The target was a carboxypeptidase regulatory-like domain-containing protein from Blastopirellula.

Target sequence: MPKTNFTNRKPLCSAARSSLWVCGLLAFAGCGGSTYDVAPVKGQVTLDGEPIPQTSVMFLPDSGRPAVAITDEQGNYELAYTRDSRGAPPGIYRVEISTAALLSFPKPSDEKFPARYNTETELVYEVKDEINLIDFHLQKK

Starting minibinder sequence: SKEDERRLLRFYESLLRETLSKEEALRRIMDFIKEMGFDGNNHLKDFAREQIDSVSEEHLHIAYFFIYHHMRHLIRLRAQ

Folding the sequences together gives this model.
């Protein structure tokens, strides 16, 4: 990463770039930052080695609100907690993974994943106070 | 309880069969949250509002899906 500081621009350090990010540390932390202590959670969902798009991922805690995501065309996801925060609070979660989320009237036959990954989920994962890279390499059998 | 899960499923299916505005969808969901005894759960109510707000009306079924699964989880926790 180049150090630009060079002089010149204060970026604002600053700022520049992001003015977009750094220089606004104090202000942005007050204005648009997350008000929740969440840790980032991202990863990929595959079924028998195939990345599966348009799949819901729900991290369900014993108390409090869930964090949710829908996988993209490469099967990747990033959890959202609120409109303004991405991730989930550190803790233990049951995870449900299901393909029916995007259908306007889902039927049981629309579900690609076995029940042990959704309605009777056996998936339990810990979100740690750090960046969490959690892949779900699931199997049909 | 299994009865509560069946009531929730019937409610979810009723939302899927109708074309509702965001305001009407949210009102029905809040009424159902209260009917099921979760009116004191502010996390659930905030989650429901945000799911509805985050989608266009033609995609309300996505919000319904996440709200349904969250409520089912809560019903199962209560039954333990």
């Amino acid at each position: 990463m180049p150090k630009t500081n060079f002089t010149n621009r204060k970026p604002l350090c600053s700022a520049a770039r992001s003015s977009l990010w750094v220089c606004g540390l104090l202000a942005f932390a007050g204005c648009g930052g997350s008000t929740y202590d969440v840790a980032p959670v991202k990863g990929q969902v595959t079924l028998d080695g195939e990345p599966i798009p348009q799949t819901s991922v729900m991290f369900l805690p014993d108390s409090g609100r869930p964090a949710v995501a829908i996988t993209d065309e490469q099967g990747n996801y990033e959890l959202a907690y609120t409109r303004d925060s991405r991730g989930a609070p550190p803790g233990i979660y049951r995870v449900e993974i299901s393909t029916a989320a995007l259908l306007s009237f889902p039927k049981p036959s629309d579900e690609k994943f076995p029940a042990r990954y959704n309605t009777e989920t056996e998936l339990v994962y810990e979100v740690k106070d750090e960046i969490n890279l959690i892949d779900f390499h699931l199997q049909k059998k | 309880s299994k009865e509560d899960e069946r009531r929730l499923l019937r409610f979810y299916e009723s939302l899927l069969r109708e074309t509702l505005s965001k305001e009407e969808a949210l009102r029905r969901i809040m009424d159902f949250i209260k009917e099921m005894g979760f009116d004191g759960n502010n996390h659930l109510k905030d989650f429901a509002r945000e799911q509805i707000d985050s989608v266009s009306e033609e995609h309300l079924h996505i919000a319904y899906f996440f709200i349904y699964h969250h409520m089912r989880h809560l019903i199962r926790l209560r039954a333990q």

Every structure described here, and every gain, loss or tie, was computed rather than measured.

The first mutant swapped F to Y at position 66, in the binder's fourth helix, and was far inferior to the starting design by the score. F66 had rested against the target's S56, M58, V68 and I70. Tyrosine kept M58 and V68 and made a hydrogen bond to S56, but lost I70. The new bond probably did not repay the cost of putting a hydroxyl on a mostly nonpolar patch. The starting design remained the baseline.

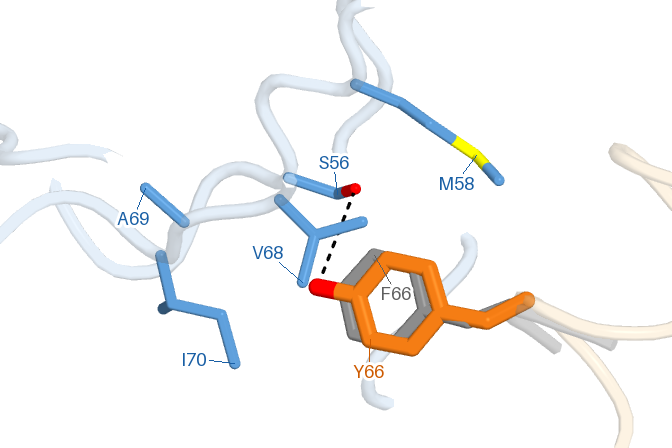
F to Y at binder position 66, with the old side chain in gray, the new one in orange, and target residues S56, M58, V68 and I70 in blue. These views use one predicted model apiece and draw its polar contacts as dashes; the discussion ignores those that don't recur across predictions.

Swapping D to W at position 46, in the third helix, gave a mutant that was inferior by the score. Aspartate and tryptophan alike only grazed the target's R65, so the large ring added no useful contact. Elsewhere, the binder's F65 lost its packing against the target's S56.

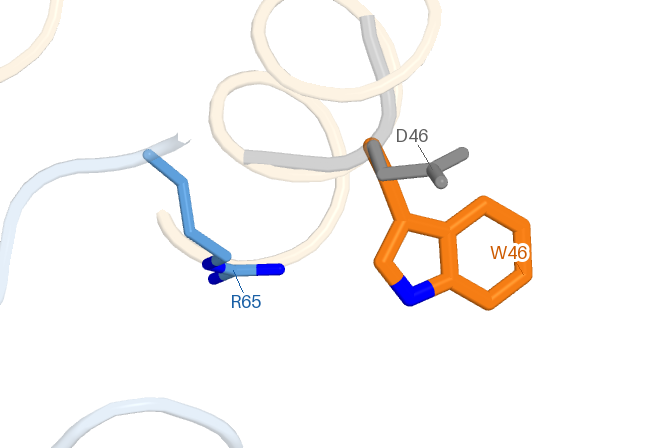
D to W at binder position 46, beside target residue R65.

With E to R at position 50, the design was far inferior by the score. E50, in the third helix, had formed a salt bridge with the target's R65, whereas the arginine mutant could not be placed reliably. Repulsion between two positive side chains was a plausible cause, though no dependable structure showed it.

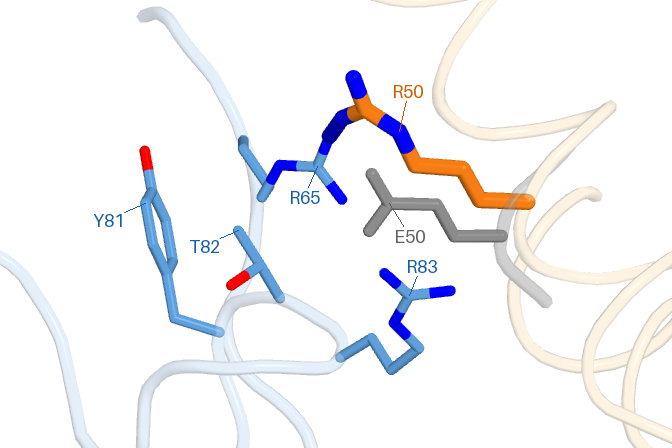
E to R at binder position 50, with target residues R65, Y81, T82 and R83.

A mutant with E to W at position 50 proved inferior by the score. Tryptophan lay against the target's V68, A80, Y81, T82 and R83, but gave up the salt bridge to R65. The binder's D46 paired with that arginine instead, while binder F65 lost target S56 and binder R76 lost its salt bridge to target E120. The broader packing apparently did not cover these losses.

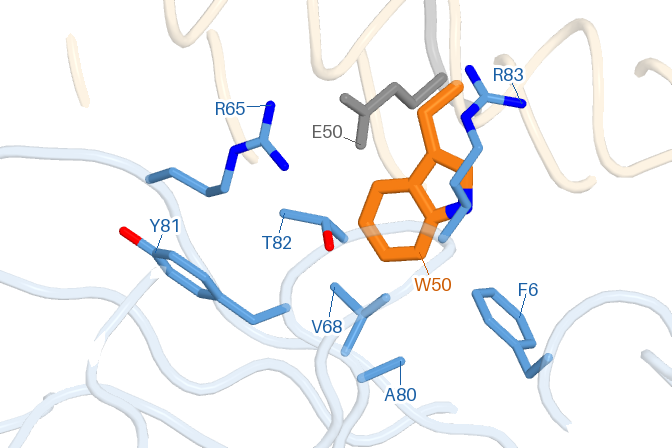
E to W at binder position 50, with target residues R65, V68 and A80 through R83.

The swap of F to I at position 65 was far inferior to the baseline by the score. From the fourth helix, F65 had reached the target's S56, A100 and A101, but isoleucine reached only A100. The binder's H61 also lost its hydrogen bond to the backbone of target L102 and its contacts with L103 and S104. This suggested that the ring helped to seat the neighbouring turn of the helix as well.

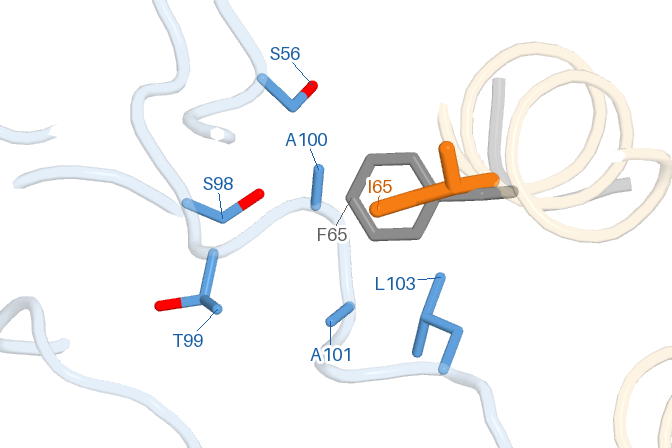
F to I at binder position 65, near target residues S56, A100, A101 and L103.

Changing F to E at position 47 made the design far inferior by the score. This third-helix ring had covered the target's R65, P66 and V68, and glutamate kept only R65, without forming a salt bridge. Farther away, binder R72 lost target T119, and binder R76 lost its pairing with target E120. Despite the nearby positive charge, the site seemed to call for nonpolar packing.

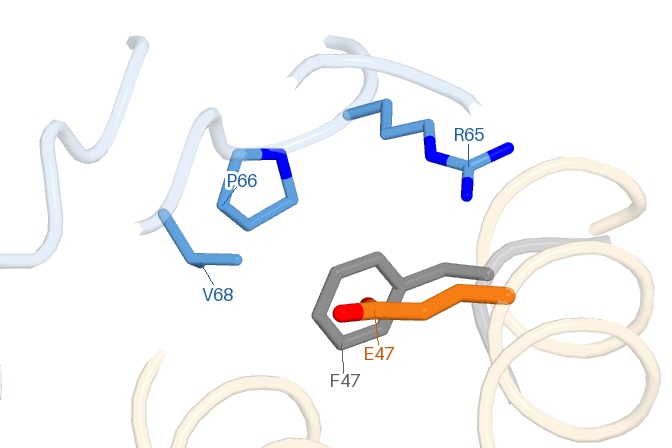
F to E at binder position 47, facing target residues R65, P66 and V68.

Next came E to P at position 50, a mutant far inferior by the score. Glutamate had paired with the target's R65, but with proline no trustworthy arrangement emerged. Proline removed the charge and, lacking a backbone amide hydrogen, may also have disturbed the third helix. The two effects could not be separated.

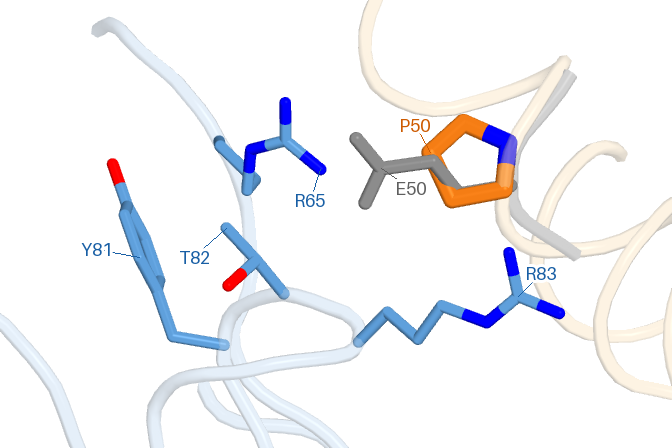
E to P at binder position 50, with target residues R65, Y81, T82 and R83.

The mutant carrying L to N at position 77 was inferior by the score. Near the end of the fourth helix, leucine had leaned on the target's D62, and asparagine made a hydrogen bond to that residue's backbone instead. A bond that must compete with water may have been worth less than the packing it replaced.

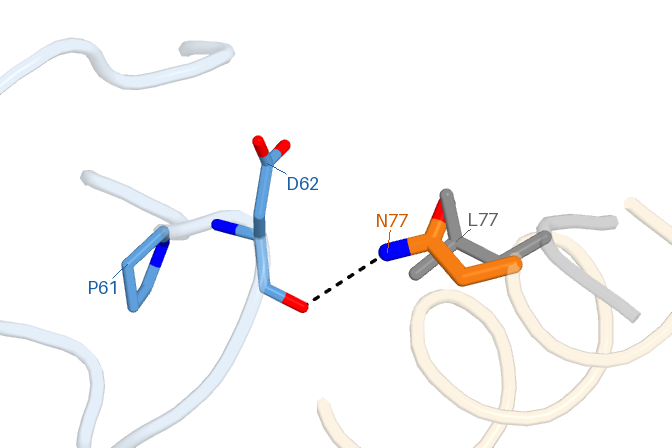
L to N at binder position 77, beside target residues P61 and D62.

Swapping H to R at position 69 produced a mutant far superior by the score. Histidine, in the fourth helix, had touched the target's M58. Arginine kept that contact and added a salt bridge to the target's E96. Its longer side chain probably fitted this stretch of strands better, with the charge pair as one possible contribution. This mutant became the baseline.

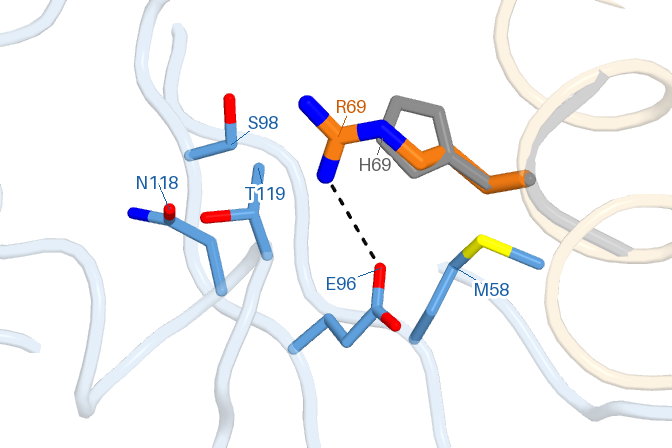
H to R at binder position 69, with target residues M58, E96, S98 and T119.

On that new baseline, R to I at position 69 was superior by the score. Isoleucine gave up the salt bridge to the target's E96, kept M58 and gained L60. The charge pair was therefore dispensable, and a compact hydrophobic side chain seemed to suit these nonpolar strand residues better still. The I69 design was carried forward as the baseline.

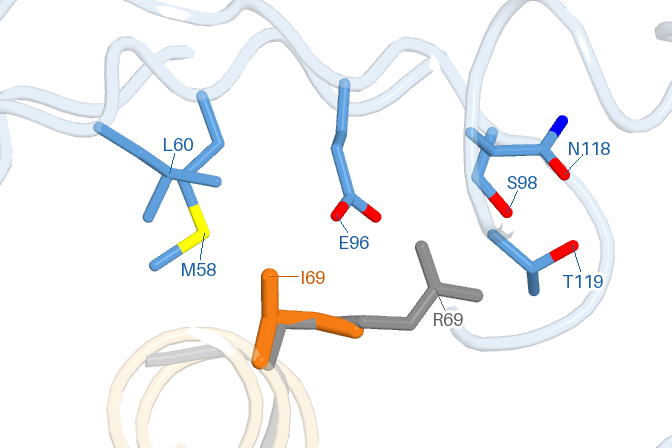
R to I at binder position 69, with target residues M58, L60 and E96.

The swap of F to H at position 47 left the design inferior by the score. In the current baseline, F47 contacted the target's M58, R65, P66 and V68. Histidine held on to the loop residues R65 and P66 but lost M58 and V68 on the strands, as might be expected of a smaller, more polar ring.

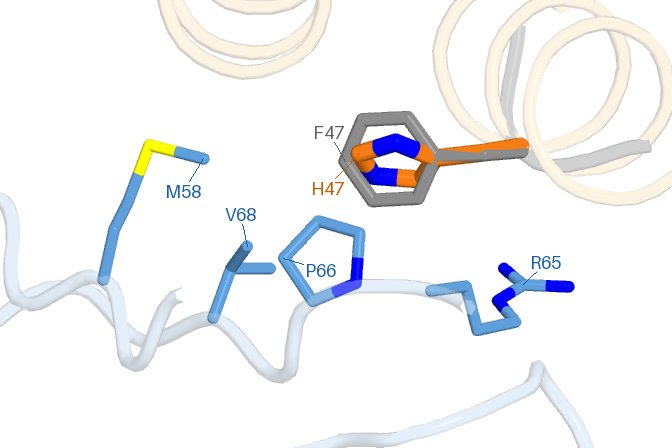
F to H at binder position 47, facing target residues M58, R65, P66 and V68.

With F to Y at position 47, the mutant was far inferior by the score. Tyrosine likewise kept the target's R65 and P66 and lost M58 and V68. An aromatic ring alone was thus not enough. Glutamate, histidine and tyrosine all brought polar atoms to a site that appeared to prefer a wholly nonpolar side chain.

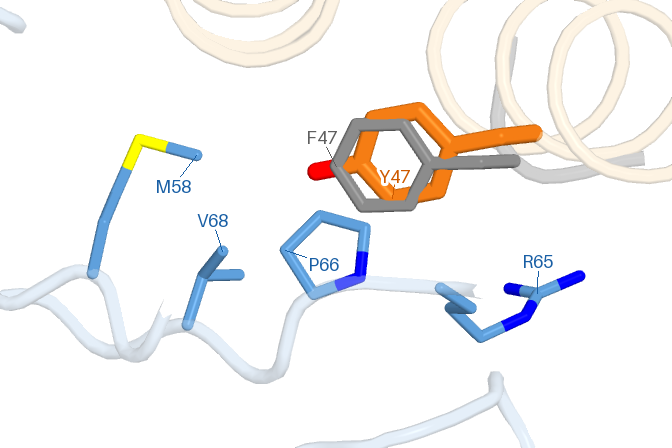
F to Y at binder position 47, facing target residues M58, R65, P66 and V68.

A swap of H to W at position 70 came out about level with the baseline by the score. H70 had touched the target's P66, and tryptophan extended over L60, G64 and R65 as well. The contacts did not explain why this wider coverage brought no benefit, and the swap was not kept.

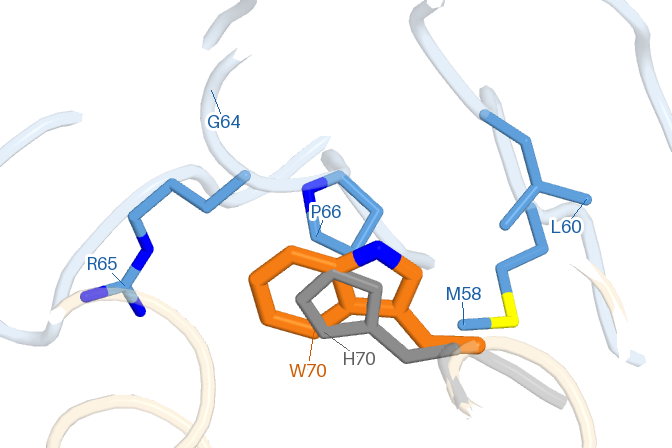
H to W at binder position 70, near target residues L60, G64, R65 and P66.

Changing N to P at position 42 left the score essentially unchanged. Neither residue made lasting contact with the target. Proline is often tolerated near the start of a helix, which may have applied at this early position in the third helix. The baseline retained N42.

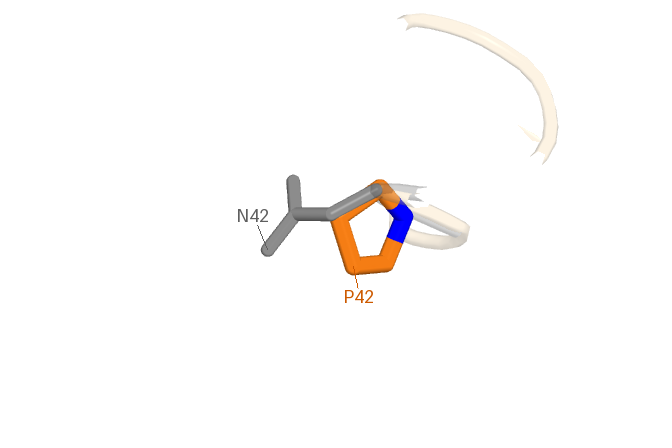
N to P at binder position 42, with no target residue near enough to be drawn.

The mutant with H to F at position 73 was inferior by the score. Histidine had packed against the target's L60 and made a hydrogen bond to the backbone of P61. Phenylalanine touched L60, P61, D62 and R94 on the target but could not form that bond. A well-placed polar contact seemed to matter more here than extra surface.

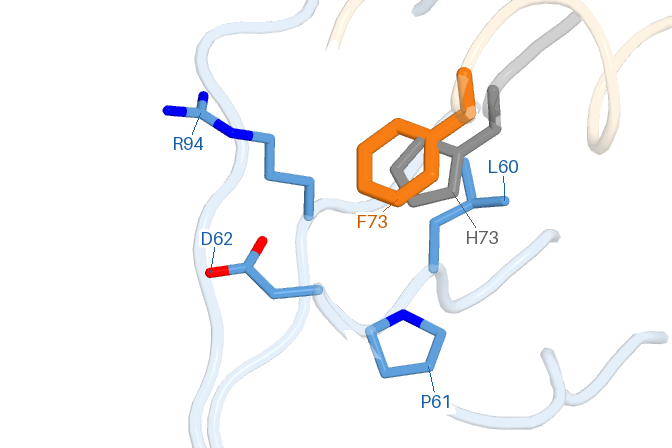
H to F at binder position 73, among target residues L60, P61, D62 and R94.

Swapping F to I at position 66 gave a design inferior by the score. Isoleucine kept the target's M58 and V68 but lost S56 and I70. The binder's F65 picked up contacts with target S98 and A100, evidently without making up the difference. Taken with the tyrosine mutant, this suggested that position 66 needed both the reach of a ring and a nonpolar tip.

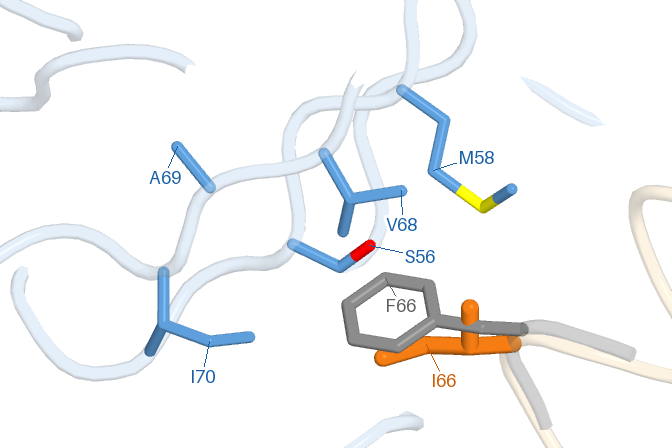
F to I at binder position 66, with target residues S56, M58, V68 and I70.

When the swap was H to Y at position 61, the mutant was inferior by the score. H61 had made a hydrogen bond to the backbone of the target's L102 while resting on L103 and S104. Tyrosine packed against the same stretch, but the bond was gone. As at position 73, a larger ring apparently could not stand in for a histidine bonded to the backbone.

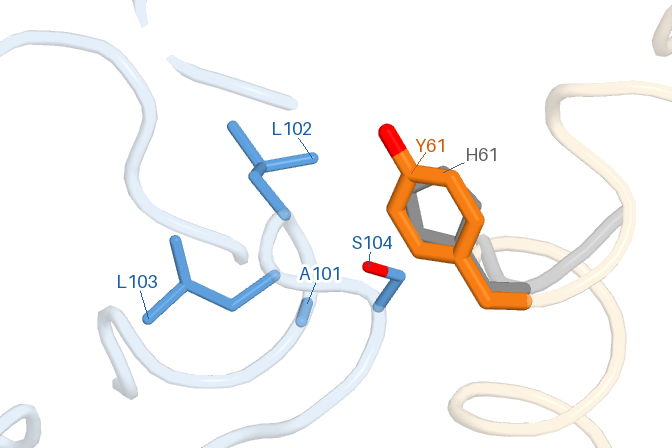
H to Y at binder position 61, alongside target residues A101 through S104.

The swap of I to W at position 69 proved far inferior by the score. Isoleucine had fitted against the target's M58 and L60, whereas the placement of the tryptophan mutant was uncertain. The rigid double ring was probably too bulky for a space that had accepted histidine, flexible arginine and compact isoleucine.

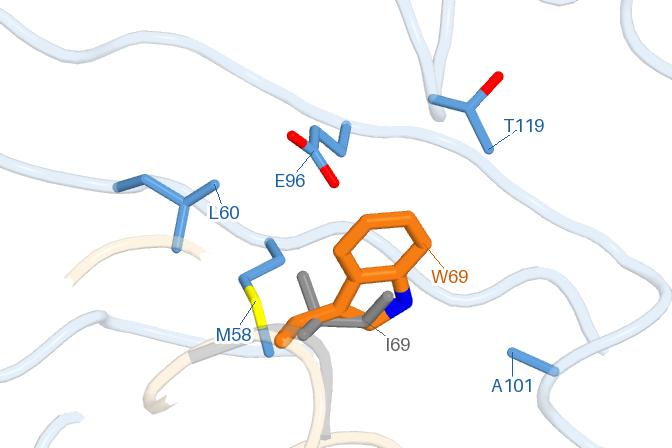
I to W at binder position 69, with target residues M58, L60, E96, A101 and T119.

A mutant with D to Y at position 46 was inferior to the baseline by the score. Tyrosine, like aspartate, made only glancing contact with the target's R65, so the contacts offered no clear explanation. Both aromatic swaps here removed a negative charge near that arginine, which may have carried a cost.

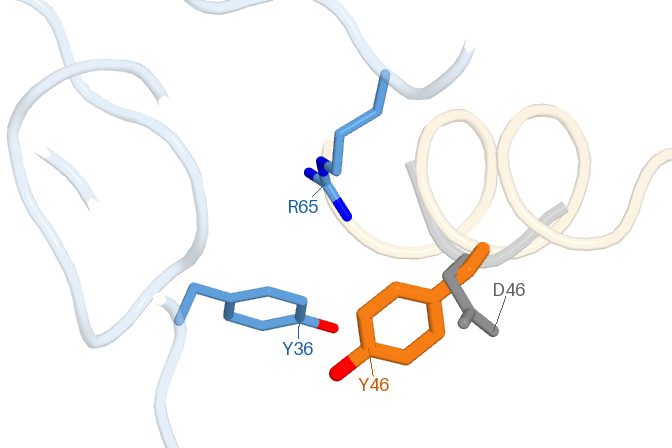
D to Y at binder position 46, with target residues Y36 and R65.

The best design overall differed from the start only by H to I at position 69, reached by way of arginine. It was far superior to the starting design by the score, and its interface was predicted with confidence.

Final sequence: SKEDERRLLRFYESLLRETLSKEEALRRIMDFIKEMGFDGNNHLKDFAREQIDSVSEEHLHIAYFFIYIHMRHLIRLRAQ

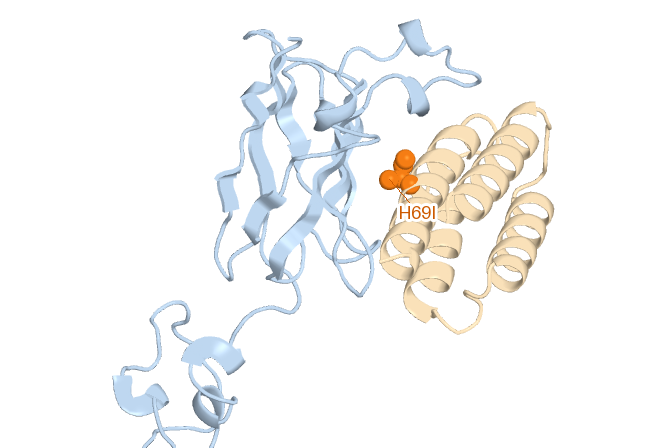
The whole final complex, with the target in pale blue, the binder in pale orange and the changed side chain, I69, as orange spheres.

The predictions favored a binder that covered the target's M58, L60, V68 and I70 with well-fitted nonpolar side chains from its third and fourth helices. On the binder, that meant phenylalanine at positions 47 and 66 and isoleucine at position 69, where arginine was the next best choice. Phenylalanine was also preferred to isoleucine at position 65, beside the target's A101.

Around that core, the predictions favored specific polar partners: binder H61 and H73 bonded to the target backbone at L102 and P61, respectively, and binder E50 paired with target R65. The binder's R72 and R76 formed modelled salt bridges with target E96 and E120, though no swap tested them. Binder D46 and L77 were better left alone, while positions 42 and 70 each tolerated the one swap tried.

The changes to avoid, by these estimates, were polar groups at binder positions 47 and 66, isoleucine in place of the rings at 65 and 66, tryptophan at 69, and loss of the glutamate at 50, especially to arginine or proline. Larger aromatic side chains often touched more of the target, yet none improved the predicted binding.